Shaping a minibinder for a bacterial cytochrome c domain-containing protein

The surface this binder covers lies toward the C-terminal end of a bacterial cytochrome c domain-containing protein. It is made of helices and loops, with aromatic rings and prolines lying among charged side chains.

The target sequence is: MTRLIYSLIALSGLIAQTGSATELQQGEVRPAAYDARANIPTGLTREKAIRQIPAINPGEYFVPPEVGDIPTSKYGDMVKLGRNIFIDTQHYAKRYVGNGLNCSNCHLQEGRKPFAGPLWAAYPMYPEFRNKTRDVVTYEKRVQDCFRFSMNGIAPTLDSPEIKAITAYSHWLSKGAPINKELPGRGFARLSKPRDPTPVNGEKLYKENCASCHGIDGKGQKFANRGGYMFPPLWGGDSFNHGAGMSSVKDCAQFTKANMPLGKGWTLTDMEAWDVCTYIWLQDRPWDPRFGWFFNIFTPPTGGN

The starting minibinder, 64 residues long, is: MTKDEFKASFDYLVLRKSSSGLKVLFYKAYLAGDKELLEELITRLKAAGEKDPELKEVYDKREK

The two are predicted to dock like this:
């Protein structure tokens, strides 16, 4: 009664089932299948990747027009220019950009992705009164600020073709959206914060979950054949400056929960997103240009210049 | 961030001897507008600088 198994099983094509539980932590949202394909450098066409990413709840999010629906007109020409600036800022607006980023590095799926600052949810909210500044802010002014801070650059003038084009693109993406109504998926994901985050945990989580794409040094990975980054720098001299919204722990954590690791959004716990973003938050980057006097008080950072 | 989160981050940055990270932390504390927190972090930096010349230089430049 001897069983000798000499069968060679060459079935290496089966993907091992992960043992990960589908049970969600407090404040977590079930991973969206469409996040698995978003902005991944793959063989998928952009249109195919976008169409193959289902919403968490079908019909929950506003559906912007498709690229094929851009009108043949002077308006449509501006929309196309705005889209080109958005996806290849390094080529179409280089003189205004002080780092290696493109707008689409953070505004995923060309500004279409829910919880990645979608343009179709932002544009219809402007003009917007801001309690902090006690003033009405235009969409165009917010675009200028993205050049100053997220792009570490110099804003185009309000009447420039660059501002007009990005505004036209955002306006076109918002076709059919209600004015002054907050749409589902606006901004970033909301998170719970069950404890204080720690940079010690954040460093470990970064090395395990983020460094393969963004580098252990946070310097990202450039495209081989065009300007900009496949995986953007999260800190250092070629990243967003301290004035950018993404330089805050909150905005970083909320973006990370929904969108990171790329293609695996919603898989980190809320607390893991907070921890990793506390680590990122402490890293050296270009100073906020509004606070030049602060540099005169402290020795400038050595790693981000 | 809470005061305890700032203090934990301070301790981490001292452990890593990150002068640039400490400048970031002080900048963020200044923007929070919590004068008590900022003064406490300055006091902690002074104490850390008594043991570390790099941190002493960071403290000295804060003073002028």

Every binding outcome here is judged from the interface of a predicted structure, so structures and outcomes alike are computed, not measured.

Residues numbered up to 64 below are the binder's, and those above 190 are the target's. The binder makes contact mainly through its first two helices. Each variant is made from, and compared with, the current lead, which at first is the starting design.

What happens when E5->D and Y12->K in helix 1 are combined with Y27->L in helix 2? The variant is predicted to bind more weakly. In the lead, E5 forms a salt bridge with target K193, Y12 rests against P199, V200 and L282, and Y27 sits among H242, W287, F291 and F294. Losing both rings is a plausible cause, but the variant cannot be placed reliably on the target, and no single mutation can be blamed.

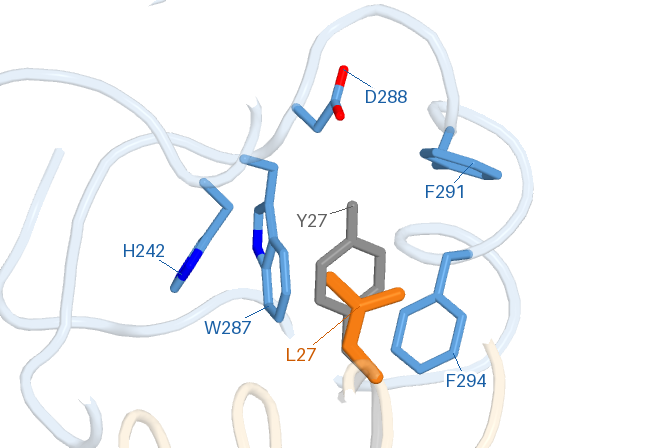
Y27->L is overlaid on the lead's pose, with the old side chain gray, the new one orange, and target H242, W287, D288, F291 and F294 blue. These views use one predicted model apiece and draw its polar contacts as dashes; some don't hold up in repeat predictions, and the text doesn't count them.

How does K23->A in helix 2 fare? It is expected to reduce affinity. The lysine lies against target F298 and T299 and hydrogen bonds to the T299 backbone. Alanine's methyl group has little reach and no polar atom, which may explain the loss, though the variant's pose is uncertain.

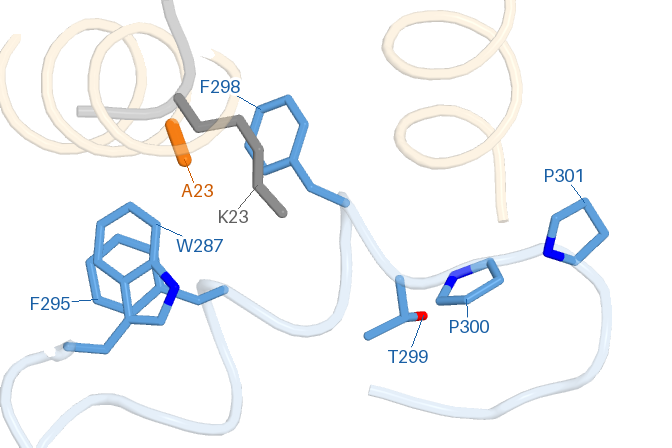
K23->A is shown with target W287, F295, F298 and T299.

What does Y12->N do in helix 1? This mutation is predicted to be harmful. Tyrosine covers the nonpolar patch of target P199, V200 and L282 while hydrogen bonding to E203. No dependable pose emerges for the variant, but a small polar amide is probably a poor cover for that patch.

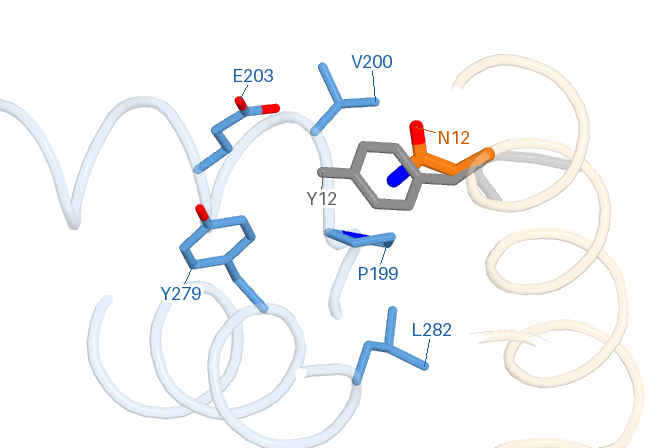
Y12->N is laid onto the lead's pose beside target P199, V200, E203 and L282.

One turn along the helix, what is the effect of R16->H? The result is expected to be a weaker binder. Arginine forms a salt bridge with target E203. Histidine is shorter and mostly uncharged at neutral pH, so it likely gives up that pairing, although its own contacts are unresolved.

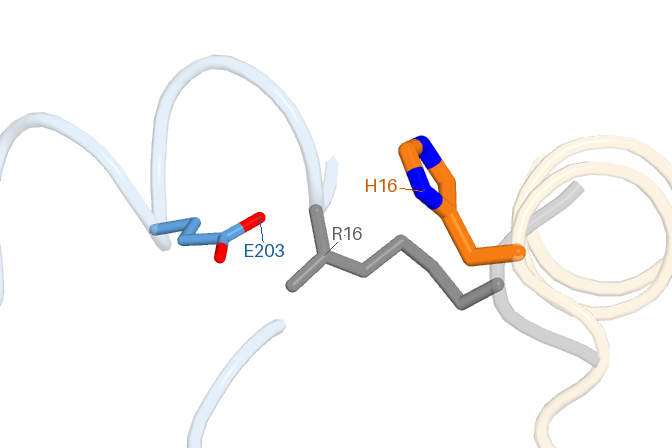
R16->H is overlaid on the lead's pose near target E203.

And if position 12 takes a nonpolar side chain, with Y12->I? Binding is predicted to be weaker, and the model settles on no clear arrangement. Isoleucine is hydrophobic, but short and branched. Taken with asparagine, it suggests that the patch around target P199 and V200 prefers the breadth of a ring.

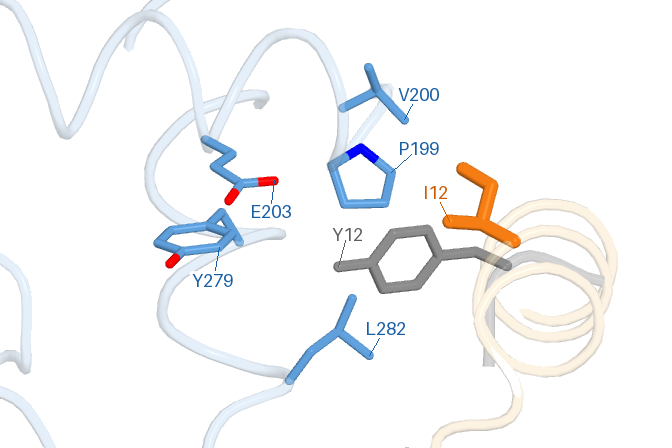
Y12->I appears with target P199, V200, E203, Y279 and L282.

What comes of enlarging a helix 2 residue with V24->F? The mutation is expected to reduce affinity. Valine nestles against target H242, and a phenyl ring may be too bulky for that space. Without a trustworthy pose, crowding remains an inference.

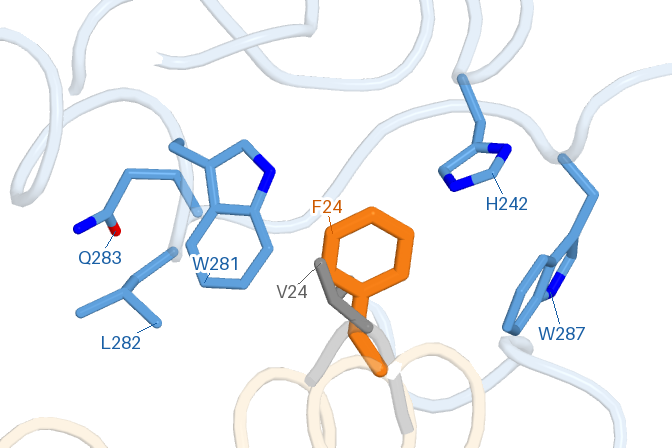
V24->F is drawn among target H242, W281, L282 and W287.

How about a smaller residue there, with V24->S? It too is predicted to be harmful, again with uncertain placement. Serine offers target H242 less nonpolar surface than valine does. The two substitutions together suggest that this site suits something both compact and hydrophobic.

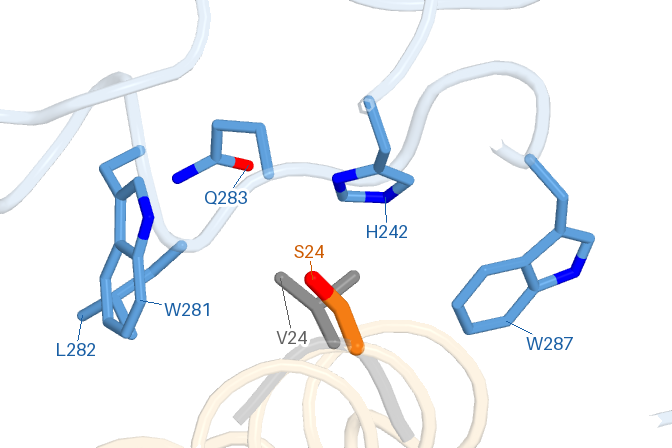
V24->S is drawn among target H242, W281, L282 and W287.

Back at position 23, what does K23->N do? It is predicted to be harmless, with about the same affinity, and the lead keeps its lysine. Asparagine gives up the contacts with target F298 and T299 and only grazes W287 and F295. Those lysine contacts thus seem dispensable. A polar group may matter here, but the contacts do not explain why asparagine is tolerated and alanine is not.

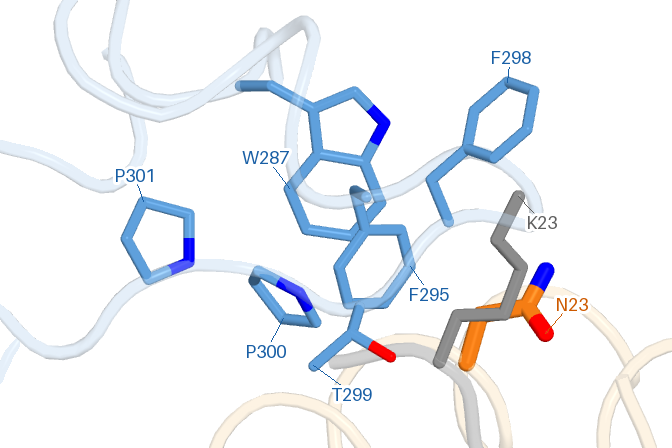
K23->N is shown with target W287, F295, F298 and T299.

What follows from putting a charge into helix 2 with L25->R? The variant is expected to be a weaker binder. Leucine presses against target W281, an aliphatic side chain on an aromatic one. Arginine's position cannot be established, but its length and the cost of partly burying a charge may both count against it.

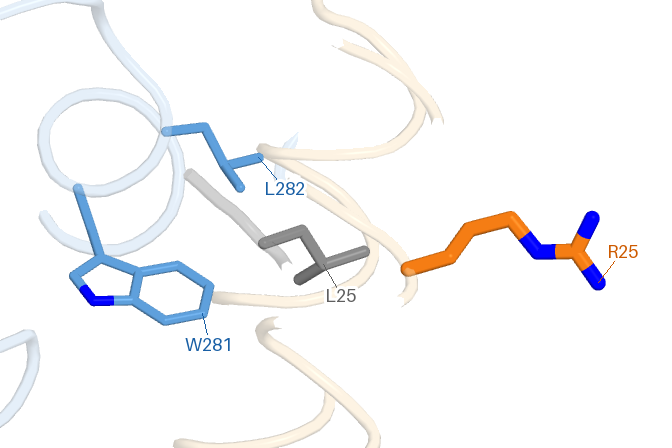
L25->R is laid onto the lead's pose next to target W281 and L282.

How do E5->K, K23->F and Y30->I behave together? They are predicted to weaken binding. The first replaces the acid paired with target K193 by a like charge, and the second removes a hydrogen bond donor. Y30, in helix 2, has no consistent target contact in the lead. With several mutations and no reliable pose, the cause stays open.

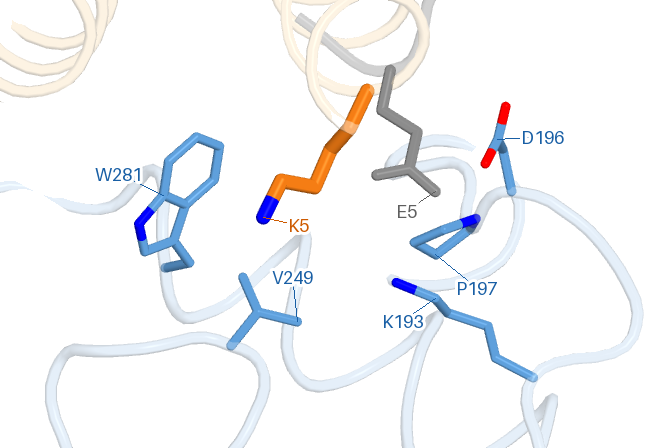
E5->K is shown with target K193, D196 and P197.

What about E5->A alone? It is expected to enhance affinity greatly, and this variant becomes the current lead. Glutamate pairs with target K193, but it also holds a negative charge close to D196. Alanine sits against D196 without that charge, and binder T2 now touches D196 and hydrogen bonds to it. Relief of repulsion, along with the new bond, seems to outweigh the lost salt bridge. A charged residue is best judged by all its neighbours.

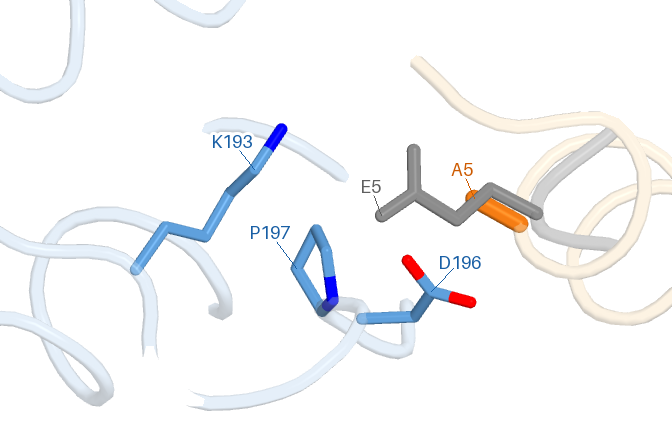
E5->A is shown with target K193, D196 and P197.

With A5 in place, what does T2->S do in the N-terminal loop? The variant is predicted to bind more tightly and takes over as the current lead. Serine keeps the hydrogen bond to target D196 without threonine's packing. The pose also shifts: binder E54 meets F294 and V58 meets I297, while K23 leaves F298 and Y30 loses contact with F294. The gain may come from this resettling, though no one contact accounts for it.

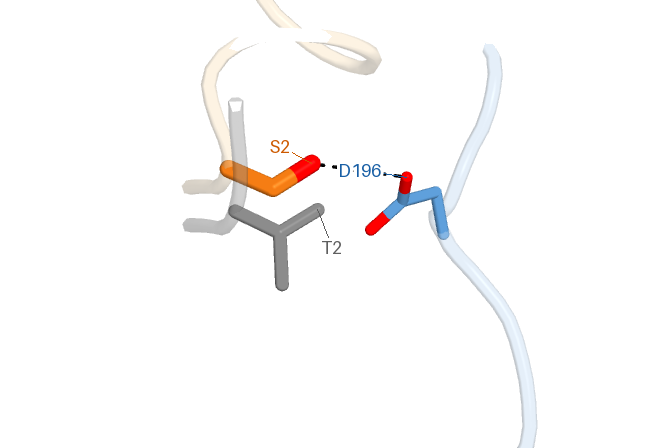
T2->S appears beside target D196.

What results from L15->E in helix 1 together with R62->Y and E63->I in helix 4? This is expected to be a stronger binder, and all three mutations join A5 and S2 in the current lead. None of these positions holds a persistent target contact just before the change. Afterwards E15 still has none, while Y62 and I63 merely brush target I297. Elsewhere, binder K23 gains a salt bridge with D284 and leans on W287, V24 reaches D284, and the E54 and V58 contacts disappear. The benefit may be indirect, through the seating of helix 2, and cannot be assigned to one mutation.

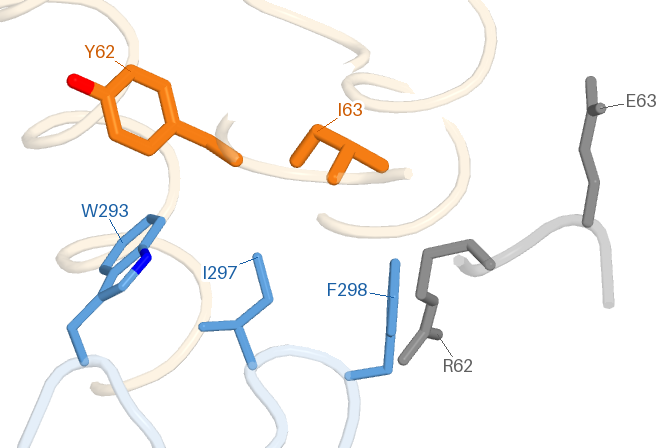
R62->Y and E63->I are shown near target W293, I297 and F298, with the earlier binder laid onto the new pose.

How does a positive charge near the N-terminus fare, with S2->K? It is predicted to be harmful, so serine stays. Lysine might seem a natural partner for target D196, yet it hardly touches that residue, and serine's hydrogen bond is lost. A new contact between binder Y27 and W293 evidently does not compensate. A short hydroxyl side chain, which serine and threonine share, appears better placed for this acid.

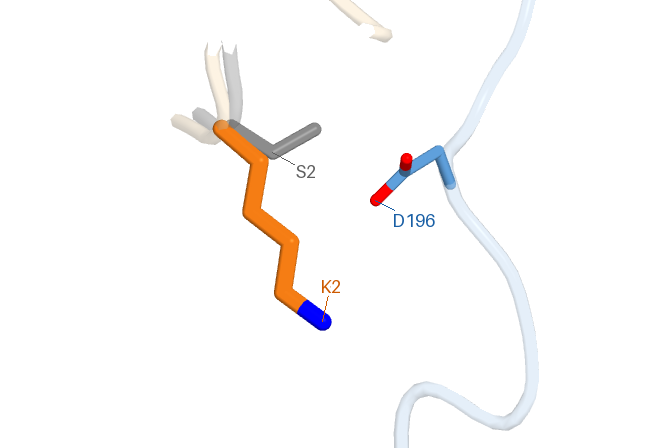
S2->K appears beside target D196.

What happens with A5->S, V24->S and Y27->F combined? The variant is predicted to bind far more weakly and is not carried forward. Both serines make only glancing contact, whereas A5 rests on target D196 and V24 on H242, L282 and D284. F27 lies against W287 and F291, but lacks tyrosine's contact with H242 and its hydrogen bond to the D288 backbone. Binder K28 trades its hydrogen bond with H242 for one to the W281 backbone, while M1 parts from P197 and L25 from L282. Loosening around H242 may be central, consistent with V24->S alone, but each mutation's share is unknown.

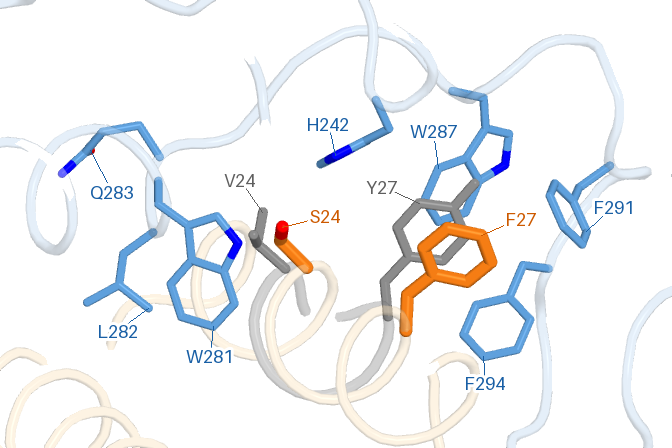
Y27->F and V24->S are drawn with target H242, L282, Q283, W287 and F291.

What is the effect of removing a hydroxyl with Y12->F? Predicted affinity is about unchanged, and the current lead keeps tyrosine. Phenylalanine still covers target P199, V200 and L282, adds Y279, and touches E203 without a hydrogen bond. Set beside asparagine and isoleucine, this suggests that the ring matters more than the hydroxyl.

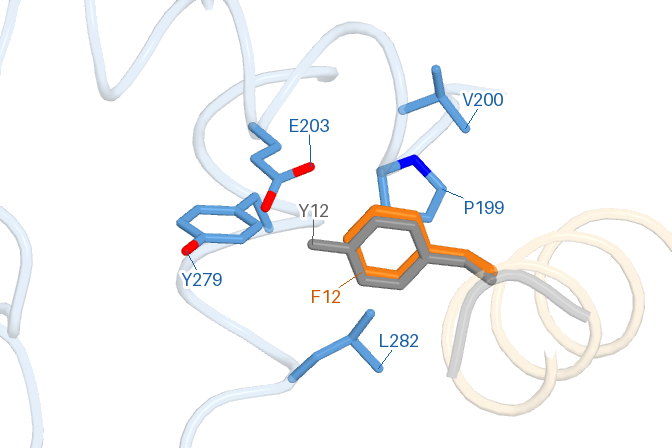
Y12->F appears with target P199, V200, E203, Y279 and L282.

The best design overall carries T2->S, E5->A, L15->E, R62->Y and E63->I. It is predicted to bind far more tightly than the start, and its interface is modelled with confidence.

Its sequence is: MSKDAFKASFDYLVERKSSSGLKVLFYKAYLAGDKELLEELITRLKAAGEKDPELKEVYDKYIK

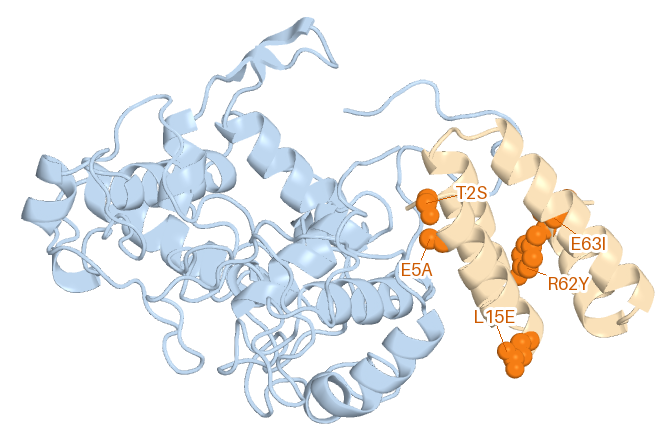
The whole final complex has the target in pale blue and the binder in pale orange, with side chains that differ from the start as orange spheres.

What, then, does this target want from a binder? Near target D196, the predictions favor small, uncharged residues: alanine at binder position 5 and a hydrogen-bonding serine at 2. Further along helix 1, they favor an aromatic ring at 12 over P199, V200 and L282, and arginine at 16 to pair with E203.

On helix 2, they favor a compact valine at 24 against H242, leucine at 25 against W281, and lysine at 23, where asparagine is also tolerated in the starting design. Tyrosine at 27 is modelled against H242 and W287 with a bond to the D288 backbone, though it is never varied alone. Likewise, E15, Y62 and I63 are supported only as a set.

The predictions argue against glutamate at 5 beside the target's D196, lysine at 2, a nonaromatic residue at 12, histidine at 16, alanine at 23, a bulky or polar residue at 24, and arginine at 25.